# Mutating a nanobody against a DUF721 domain-containing protein

The target is a DUF721 domain-containing protein from Burkholderiales.

Target sequence: MASAPRRPGAPPLPSSTLAIGQALAGSEPLALLARRMRESQDRLAAITPLLPPAMRSSVRAGPIDDTGWSLLASSNAVAAKLRQMLPALEAHLRTRGWDGPPLRVKLLGPG

Starting nanobody, numbered sequentially like the target: EVQLVESGGGVVQPGGSLRLSCVASRITSPLIAMAWYRQTPGNQRDWLATILLAGNAAYADSVKGRFTVSRDNAKNTVYLQMNSLRPEDTALYYCRDEVRKYWGQGTLVTVSS

This is the structural model for those sequences.
């Protein structure tokens, strides 16, 4: 059987959703936010090989802002270990081209 | 101040292997993050690999699968095992203490037939 073709029958996105997405993508502040979100995920990918394997699923990428880049830890134990590693992780990020605000560790999901 | 001395460079044919060593002295605290770089004339130093105190390591895509970084903490030594060497791997190779930002003097690797 031939490979599946394109999906011409897929429903279109709602007009308001598409218009909002296009407007958001075209503005300078929203383009910066999108870049920072992608950069946060790329930075996590860069440090993930340096994390103990058992810890990797317990760390998530958090926001980048003018005061720092946040790593989100799933527990106090993971947060404590990440804080011990901060000098090494920050050094590695600078090597990979990250020269932005400092790395911080926060707990995932608290108030 | 920490001192880093690389060794093990030399001439090797394409497809060959070579193991570099980086010995650290004047150590007052553990070597938390150590890295290997290389440099060709007229270019910036390129990061190759980083290894942390516990042995976890990250690699540049250009050497992943061919190079392996390791360490012997009792000897304050970091190694770079280079396999499947190619002519484009010819460079001056440096180790670096990434936290203290100290460089070694470099060791030359030449890959040529």
């Amino acid at each position: 059987m031939a490979s599946a073709p394109r999906r011409p029958g897929a429903p279109p996105l709602p007009s308001s959703t598409l218009a909002i997405g296009q407007a958001l993508a075209g503005s300078e502040p929203l383009a910066l936010l999108a870049r920072r979100m992608r950069e946060s995920q790329d930075r996590l990918a860069a440090i993930t090989p340096l994390l103990p394997p058992a810890m990797r699923s317990s760390v998530r990428a958090g926001p980048i802002d003018d005061t720092g880049w946040s790593l989100l830890a799933s527990s106090n134990a993971v947060a404590a270990k990440l804080r011990q590693m901060l000098p090494a992780l920050e050094a590695h990020l600078r090597t990979r081209g990250w020269d932005g605000p400092p790395l911080r560790v926060k707990l995932l999901g608290p108030g | 101040e920490v001192q880093l001395v690389e060794s093990g460079g030399g001439v090797v044919q394409p497809g060959g292997s070579l193991r570099l060593s980086c010995v650290a002295s004047r150590i007052t605290s553990p070597l938390i993050a150590m890295a290997w770089y290389r440099q060709t004339p007229g270019n910036q130093r390129d990061w190759l690999a980083t290894i942390l105190l516990a042995g976890n390591a990250a690699y540049a895509d250009s050497v992943k699968g061919r190079f392996t970084v390791s360490r012997d903490n009792a000897k304050n030594t970091v190694y770079l095992q280079m396999n499947s060497l190619r002519p484009e791997d010819t460079a001056l190779y440096y180790c670096r203490d990434e936290v203290r930002k100290y460089w070694g003097q470099g060791t030359l690797v030449t890959v040529s037939s």

All structures and effects described here are computed, not measured by experiment.

1. The starting nanobody is the template, the design that each variant is made from and compared with. T50P replaces its CDR2 residue Thr50, which hydrogen-bonds to target His92. The mutation is predicted to make it bind far worse. No reliable pose emerges, perhaps because proline lacks the hydroxyl and constrains the backbone.

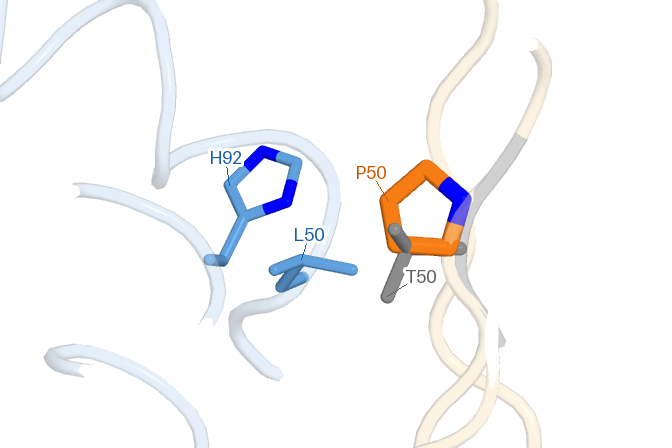
T50P overlaid on the template's pose near target Leu50 and His92, with the old side chain gray, the new one orange and target residues blue. These views use one predicted model apiece and draw its polar contacts as dashes; only those that persist from model to model count as bonds in the text.

2. I32P changes the binder's CDR1 residue Ile32, which rests on target Ala88, while L52D changes its CDR2 residue Leu52, which touches target Leu50 and Ala88. Against the template, the pair sharply lowers predicted affinity. The placement becomes uncertain. Proline may distort the loop, or aspartate may be costly to bury against nonpolar groups.

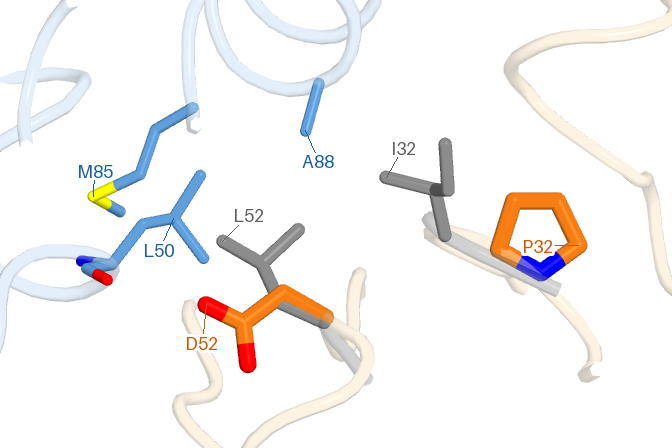
L52D and I32P overlaid on the template's pose near target Leu50, Met85 and Ala88.

3. E98Q removes the charge from binder Glu98, a CDR3 residue that hydrogen-bonds to target Thr95. For predicted binding, the mutation is about neutral, and it is not kept. Gln98 still touches Thr95, but both its own hydrogen bond to that residue and the one from binder Tyr37 are missing. The negative charge therefore seems dispensable.

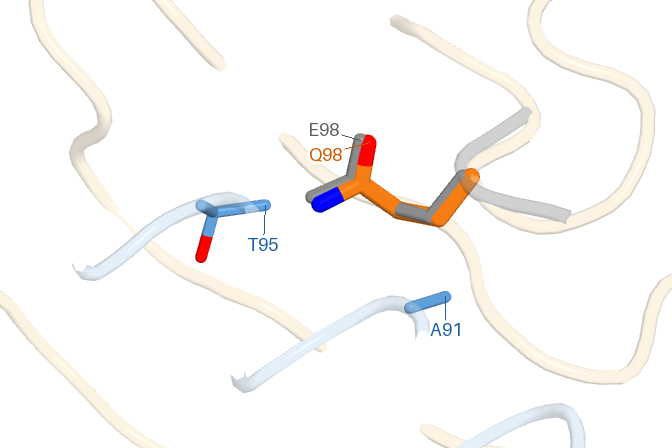
E98Q beside target Ala91 and Thr95.

4. A33Y puts an aromatic ring in place of binder Ala33, whose methyl group in CDR1 meets target Ala88. Modelled binding suffers greatly. No dependable pose remains, which suggests that this close approach to the target helix leaves little spare room.

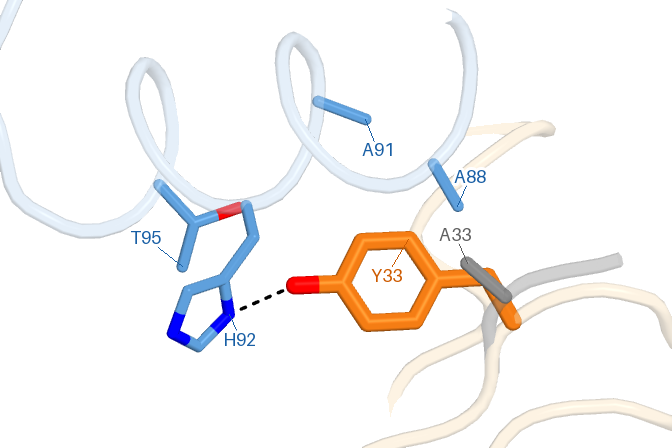
A33Y beside target Ala88, Ala91, His92 and Thr95.

5. I32V shortens the binder side chain lying on target Ala88, and A57Y enlarges a CDR2 residue that only grazes target Pro49 and Leu50. With both applied, binding is expected to drop steeply. The model cannot place the nanobody with confidence, and these light contacts do not explain why or single out either mutation.

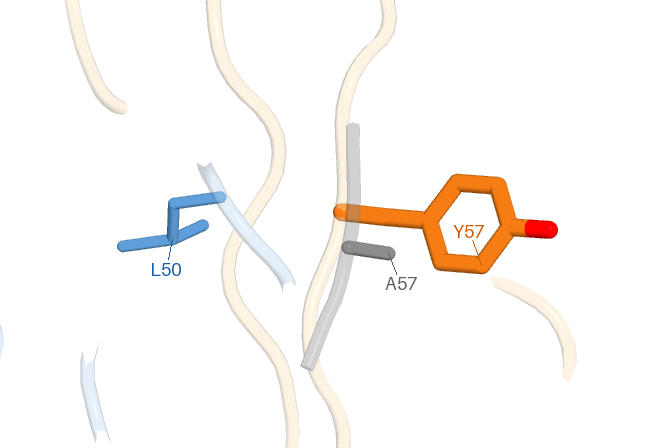
A57Y beside target Leu50.

6. A33R brings a long, charged side chain to the binder position facing target Ala88, and T50S removes a methyl group from the residue bonded to target His92. Predicted binding is severely impaired, with no settled pose. Serine keeps a hydroxyl, so crowding by arginine is a plausible cause, although the two effects cannot be separated.

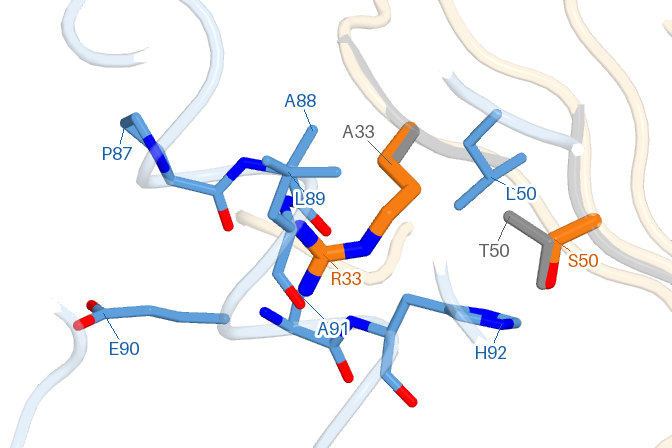
A33R and T50S overlaid on the template's pose near target Leu50, Ala88, Ala91 and His92.

7. T50R exchanges the binder's small hydrogen-bonding partner for target His92 for arginine. This makes the nanobody a far poorer binder in the prediction, and its pose is unresolved. Arginine can donate hydrogen bonds, but probably cannot reproduce the short reach and compact shape of threonine.

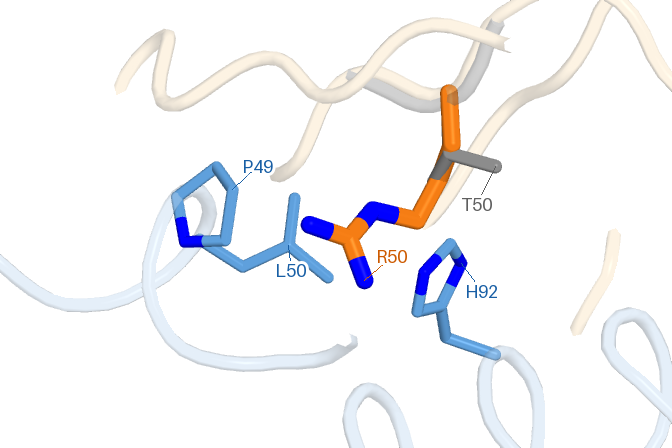
T50R overlaid on the template's pose near target Pro49, Leu50 and His92.

8. A33T adds a branch to the binder residue touching target Ala88, while E98Q again alters the one bonded to target Thr95. Computed affinity falls far below the template's, and no trustworthy pose is found. Because E98Q alone changes little, A33T is the likely cause, suggesting that even modest growth is unwelcome at position 33.

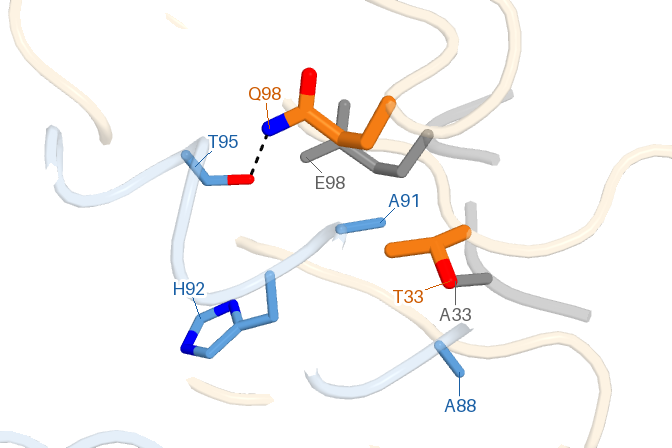
E98Q and A33T beside target Ala88, Ala91, His92 and Thr95.

9. A58N replaces binder Ala58, which sits in CDR2 against target Pro49 and Leu50. The mutation is very harmful to predicted binding. It leaves the pose in doubt, possibly because the larger amide does not fit against this nonpolar patch.

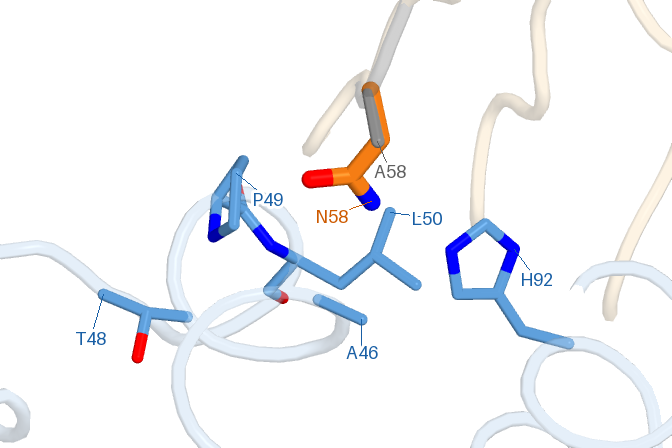
A58N overlaid on the template's pose near target Ala46, Pro49, Leu50 and His92.

10. N56D places a charge on binder Asn56, a CDR2 residue touching target Leu50, and A58V enlarges the alanine against target Pro49 and Leu50. Binding suffers heavily in the model, which gives no clear placement. A carboxylate beside leucine, crowding by valine, or both could be responsible.

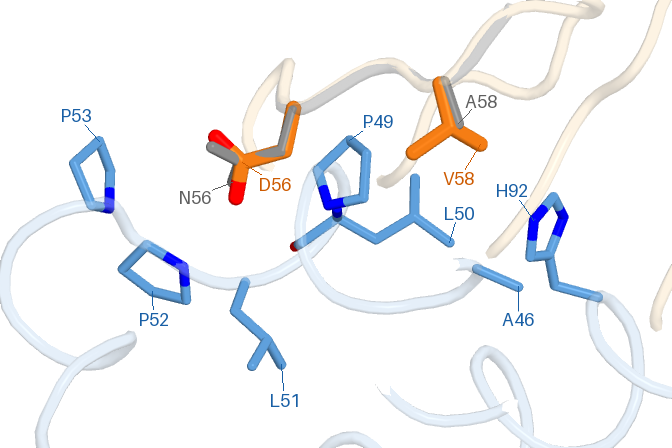
N56D and A58V overlaid on the template's pose near target Pro49, Leu50, Pro52 and His92.

11. L52W enlarges the binder leucine that spans target Leu50 and Ala88, and N56P replaces the asparagine resting on that same Leu50. If both are applied, expected binding goes down sharply. No convincing pose results. Tryptophan may be too bulky, or proline may bend CDR2 out of shape.

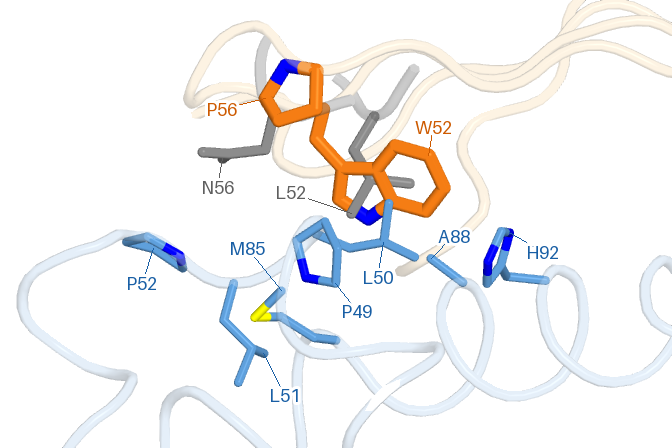
L52W and N56P beside target Pro49, Leu50, Met85 and Ala88.

12. K101R changes binder Lys101, a CDR3 residue with no lasting contact with the target. Predicted binding is improved, and this variant becomes the template. Arg101 lies against target Arg94, although both are positive. Flat guanidinium groups can stack despite their like charges, so the added contact may outweigh the repulsion.

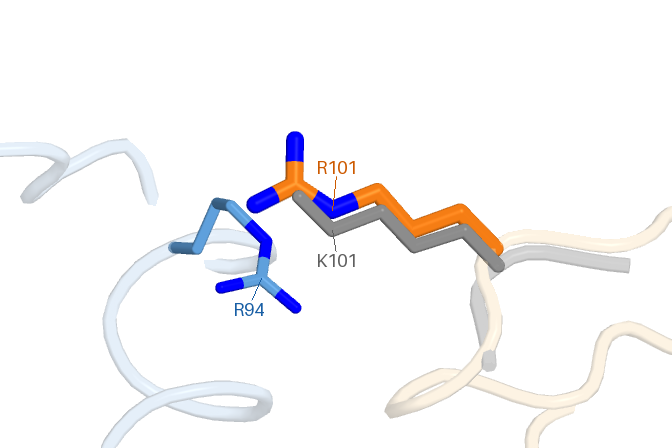
K101R beside target Arg94.

13. I32L reshapes the binder residue on target Ala88. E98L replaces the glutamate that, in the new template, hydrogen-bonds to target Thr95 and has a backbone hydrogen bond with target Arg94. Together they are predicted to make the nanobody bind better, and both enter the template. Leu98 keeps the backbone bond and packs against target Ala91 and Thr95, while Leu32 only brushes target Pro87 and Ala88. Binder Thr50 gains packing with target Leu50 and His92, and binder Tyr37 loses its packing with Thr95. Nonpolar cover of the helix may explain the gain, but neither mutation is tested alone.

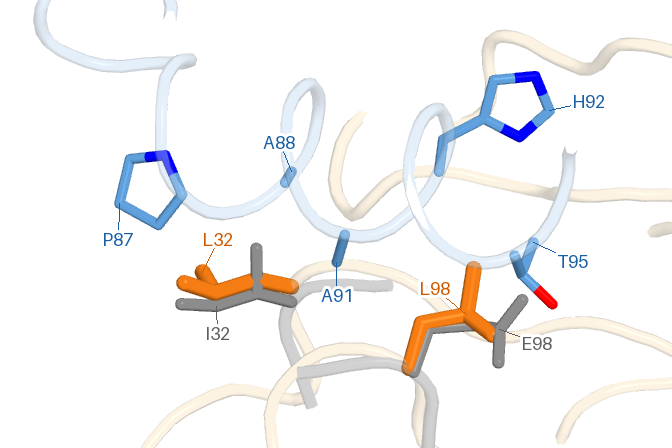
E98L and I32L beside target Pro87, Ala88, Ala91, His92 and Thr95.

14. L32I restores the original binder residue where leucine skims target Pro87 and Ala88. T50E replaces the threonine that now touches target Leu50 and His92 and hydrogen-bonds to the latter. Relative to the template, the pair greatly lowers predicted affinity, and the pose becomes unreliable. Since Ile32 is compatible with docking in earlier templates, suspicion falls mainly on the long, charged glutamate.

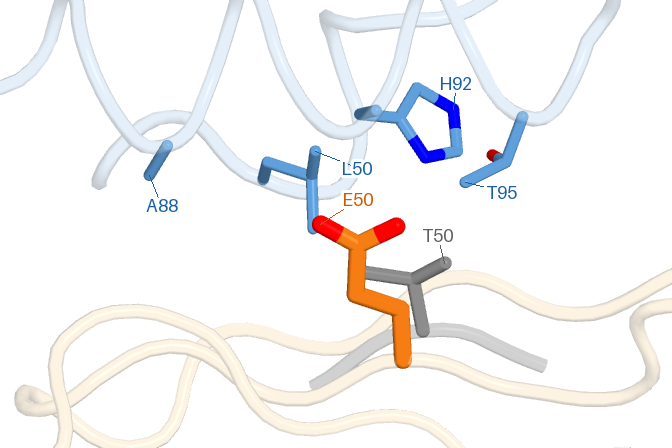
T50E beside target Leu50, Ala88, His92 and Thr95.

15. N56I makes the binder residue on target Leu50 nonpolar, and R101D reverses the charge of the one lying against target Arg94. The combination is detrimental to modelled binding and is discarded. Ile56 reaches target Leu50 and Pro52, but Asp101 finds no steady partner. Binder Leu52 also loses contact with target Ala88, and binder Leu98 loses its backbone bond with Arg94. Aspartate may be too short to exploit the opposite charge, though N56I could share the blame.

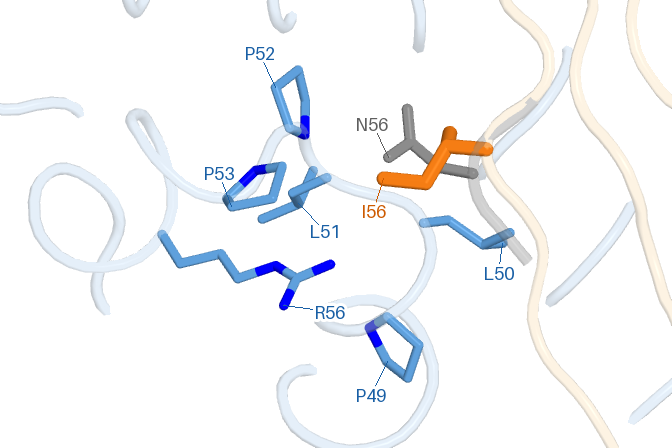
N56I beside target Pro49, Leu50, Pro52 and Pro53.

16. A58Y substitutes tyrosine for the binder alanine against target Pro49 and Leu50. Predicted binding deteriorates greatly, without a well-defined pose. Aromatic rings often pack well on proline, but taken with A58N, this result suggests that space is limiting here.

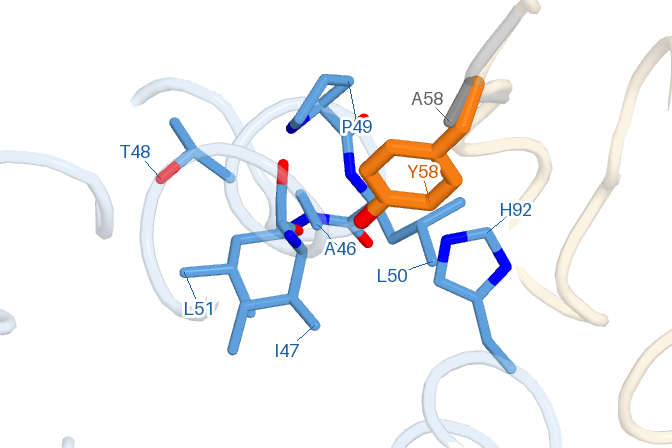
A58Y overlaid on the template's pose near target Ala46, Pro49, Leu50 and His92.

17. T50L puts a purely nonpolar side chain where binder Thr50 touches target Leu50 and bonds to target His92. With this mutation, binding is expected to fall a long way. The model finds no firm placement. Leucine is larger and cannot make the side-chain hydrogen bond, and either difference could matter.

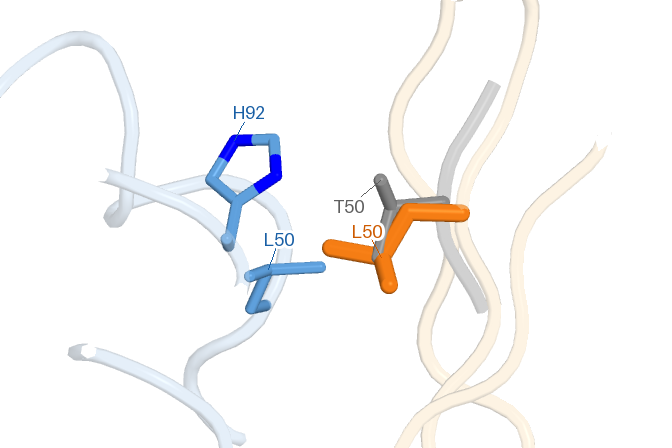
T50L beside target Leu50 and His92.

18. A33S adds a hydroxyl to the binder residue facing target Ala88, while T50V swaps a hydroxyl for a methyl group beside target Leu50 and His92. Computed binding is badly impaired, and the pose is again indeterminate. Both mutations nearly preserve size, which hints that polarity matters too, though the pair does not reveal at which position.

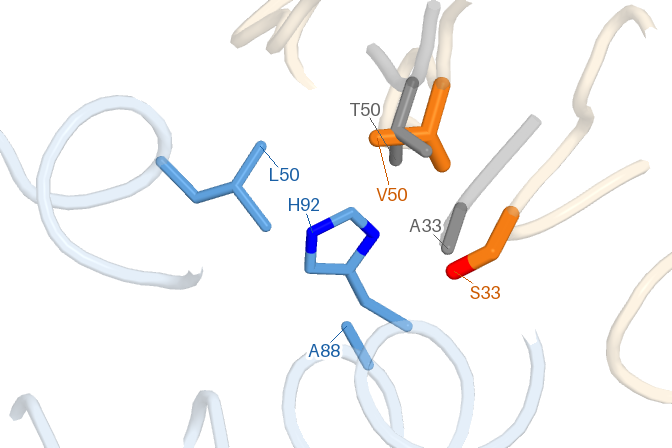
T50V and A33S beside target Leu50, Ala88 and His92.

The best design is variant 13, which carries I32L, E98L and K101R. It has a confidently modelled interface and is predicted to bind far better than the starting nanobody.

Final sequence: EVQLVESGGGVVQPGGSLRLSCVASRITSPLLAMAWYRQTPGNQRDWLATILLAGNAAYADSVKGRFTVSRDNAKNTVYLQMNSLRPEDTALYYCRDLVRRYWGQGTLVTVSS

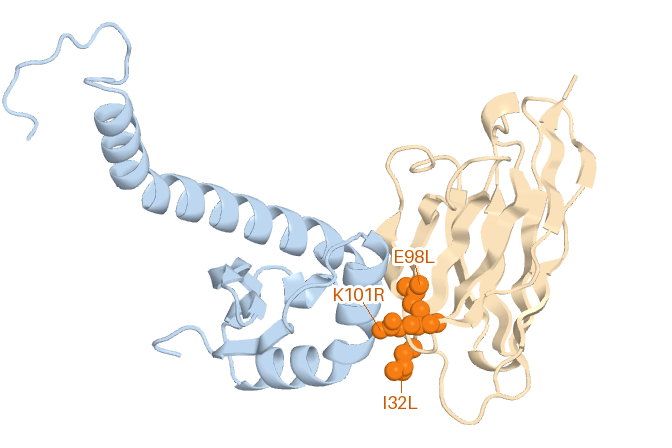
The final complex, with the target pale blue, the binder pale orange and the side chains that differ from the start shown as orange spheres.

The predictions favor a binder that fits closely over two helical patches of the target, one at Pro49 and Leu50 and the other from Ala88 to Arg96. At the center, they favor small binder residues: Ala33 against target Ala88, Ala58 against target Pro49 and Leu50, and Thr50, whose compact shape and hydroxyl suit target His92. Every variant that alters one of these three fares far worse, although some also carry a second mutation.

Around this center, binder Leu52 bridges the two patches and Asn56 rests on target Leu50. In the binder's framework, Trp47 covers target His92 and Arg96 and Tyr37 hydrogen-bonds to target Thr95, though neither is tested by mutation. In CDR3, the predictions favor a nonpolar leucine at 98 over target Ala91 and Thr95, tested only together with Leu32, and an arginine at 101 against target Arg94. They argue against added bulk or charge at binder positions 33, 50 and 58, against proline at the CDR contact sites tried, and against choosing a partner for target Arg94 by charge alone.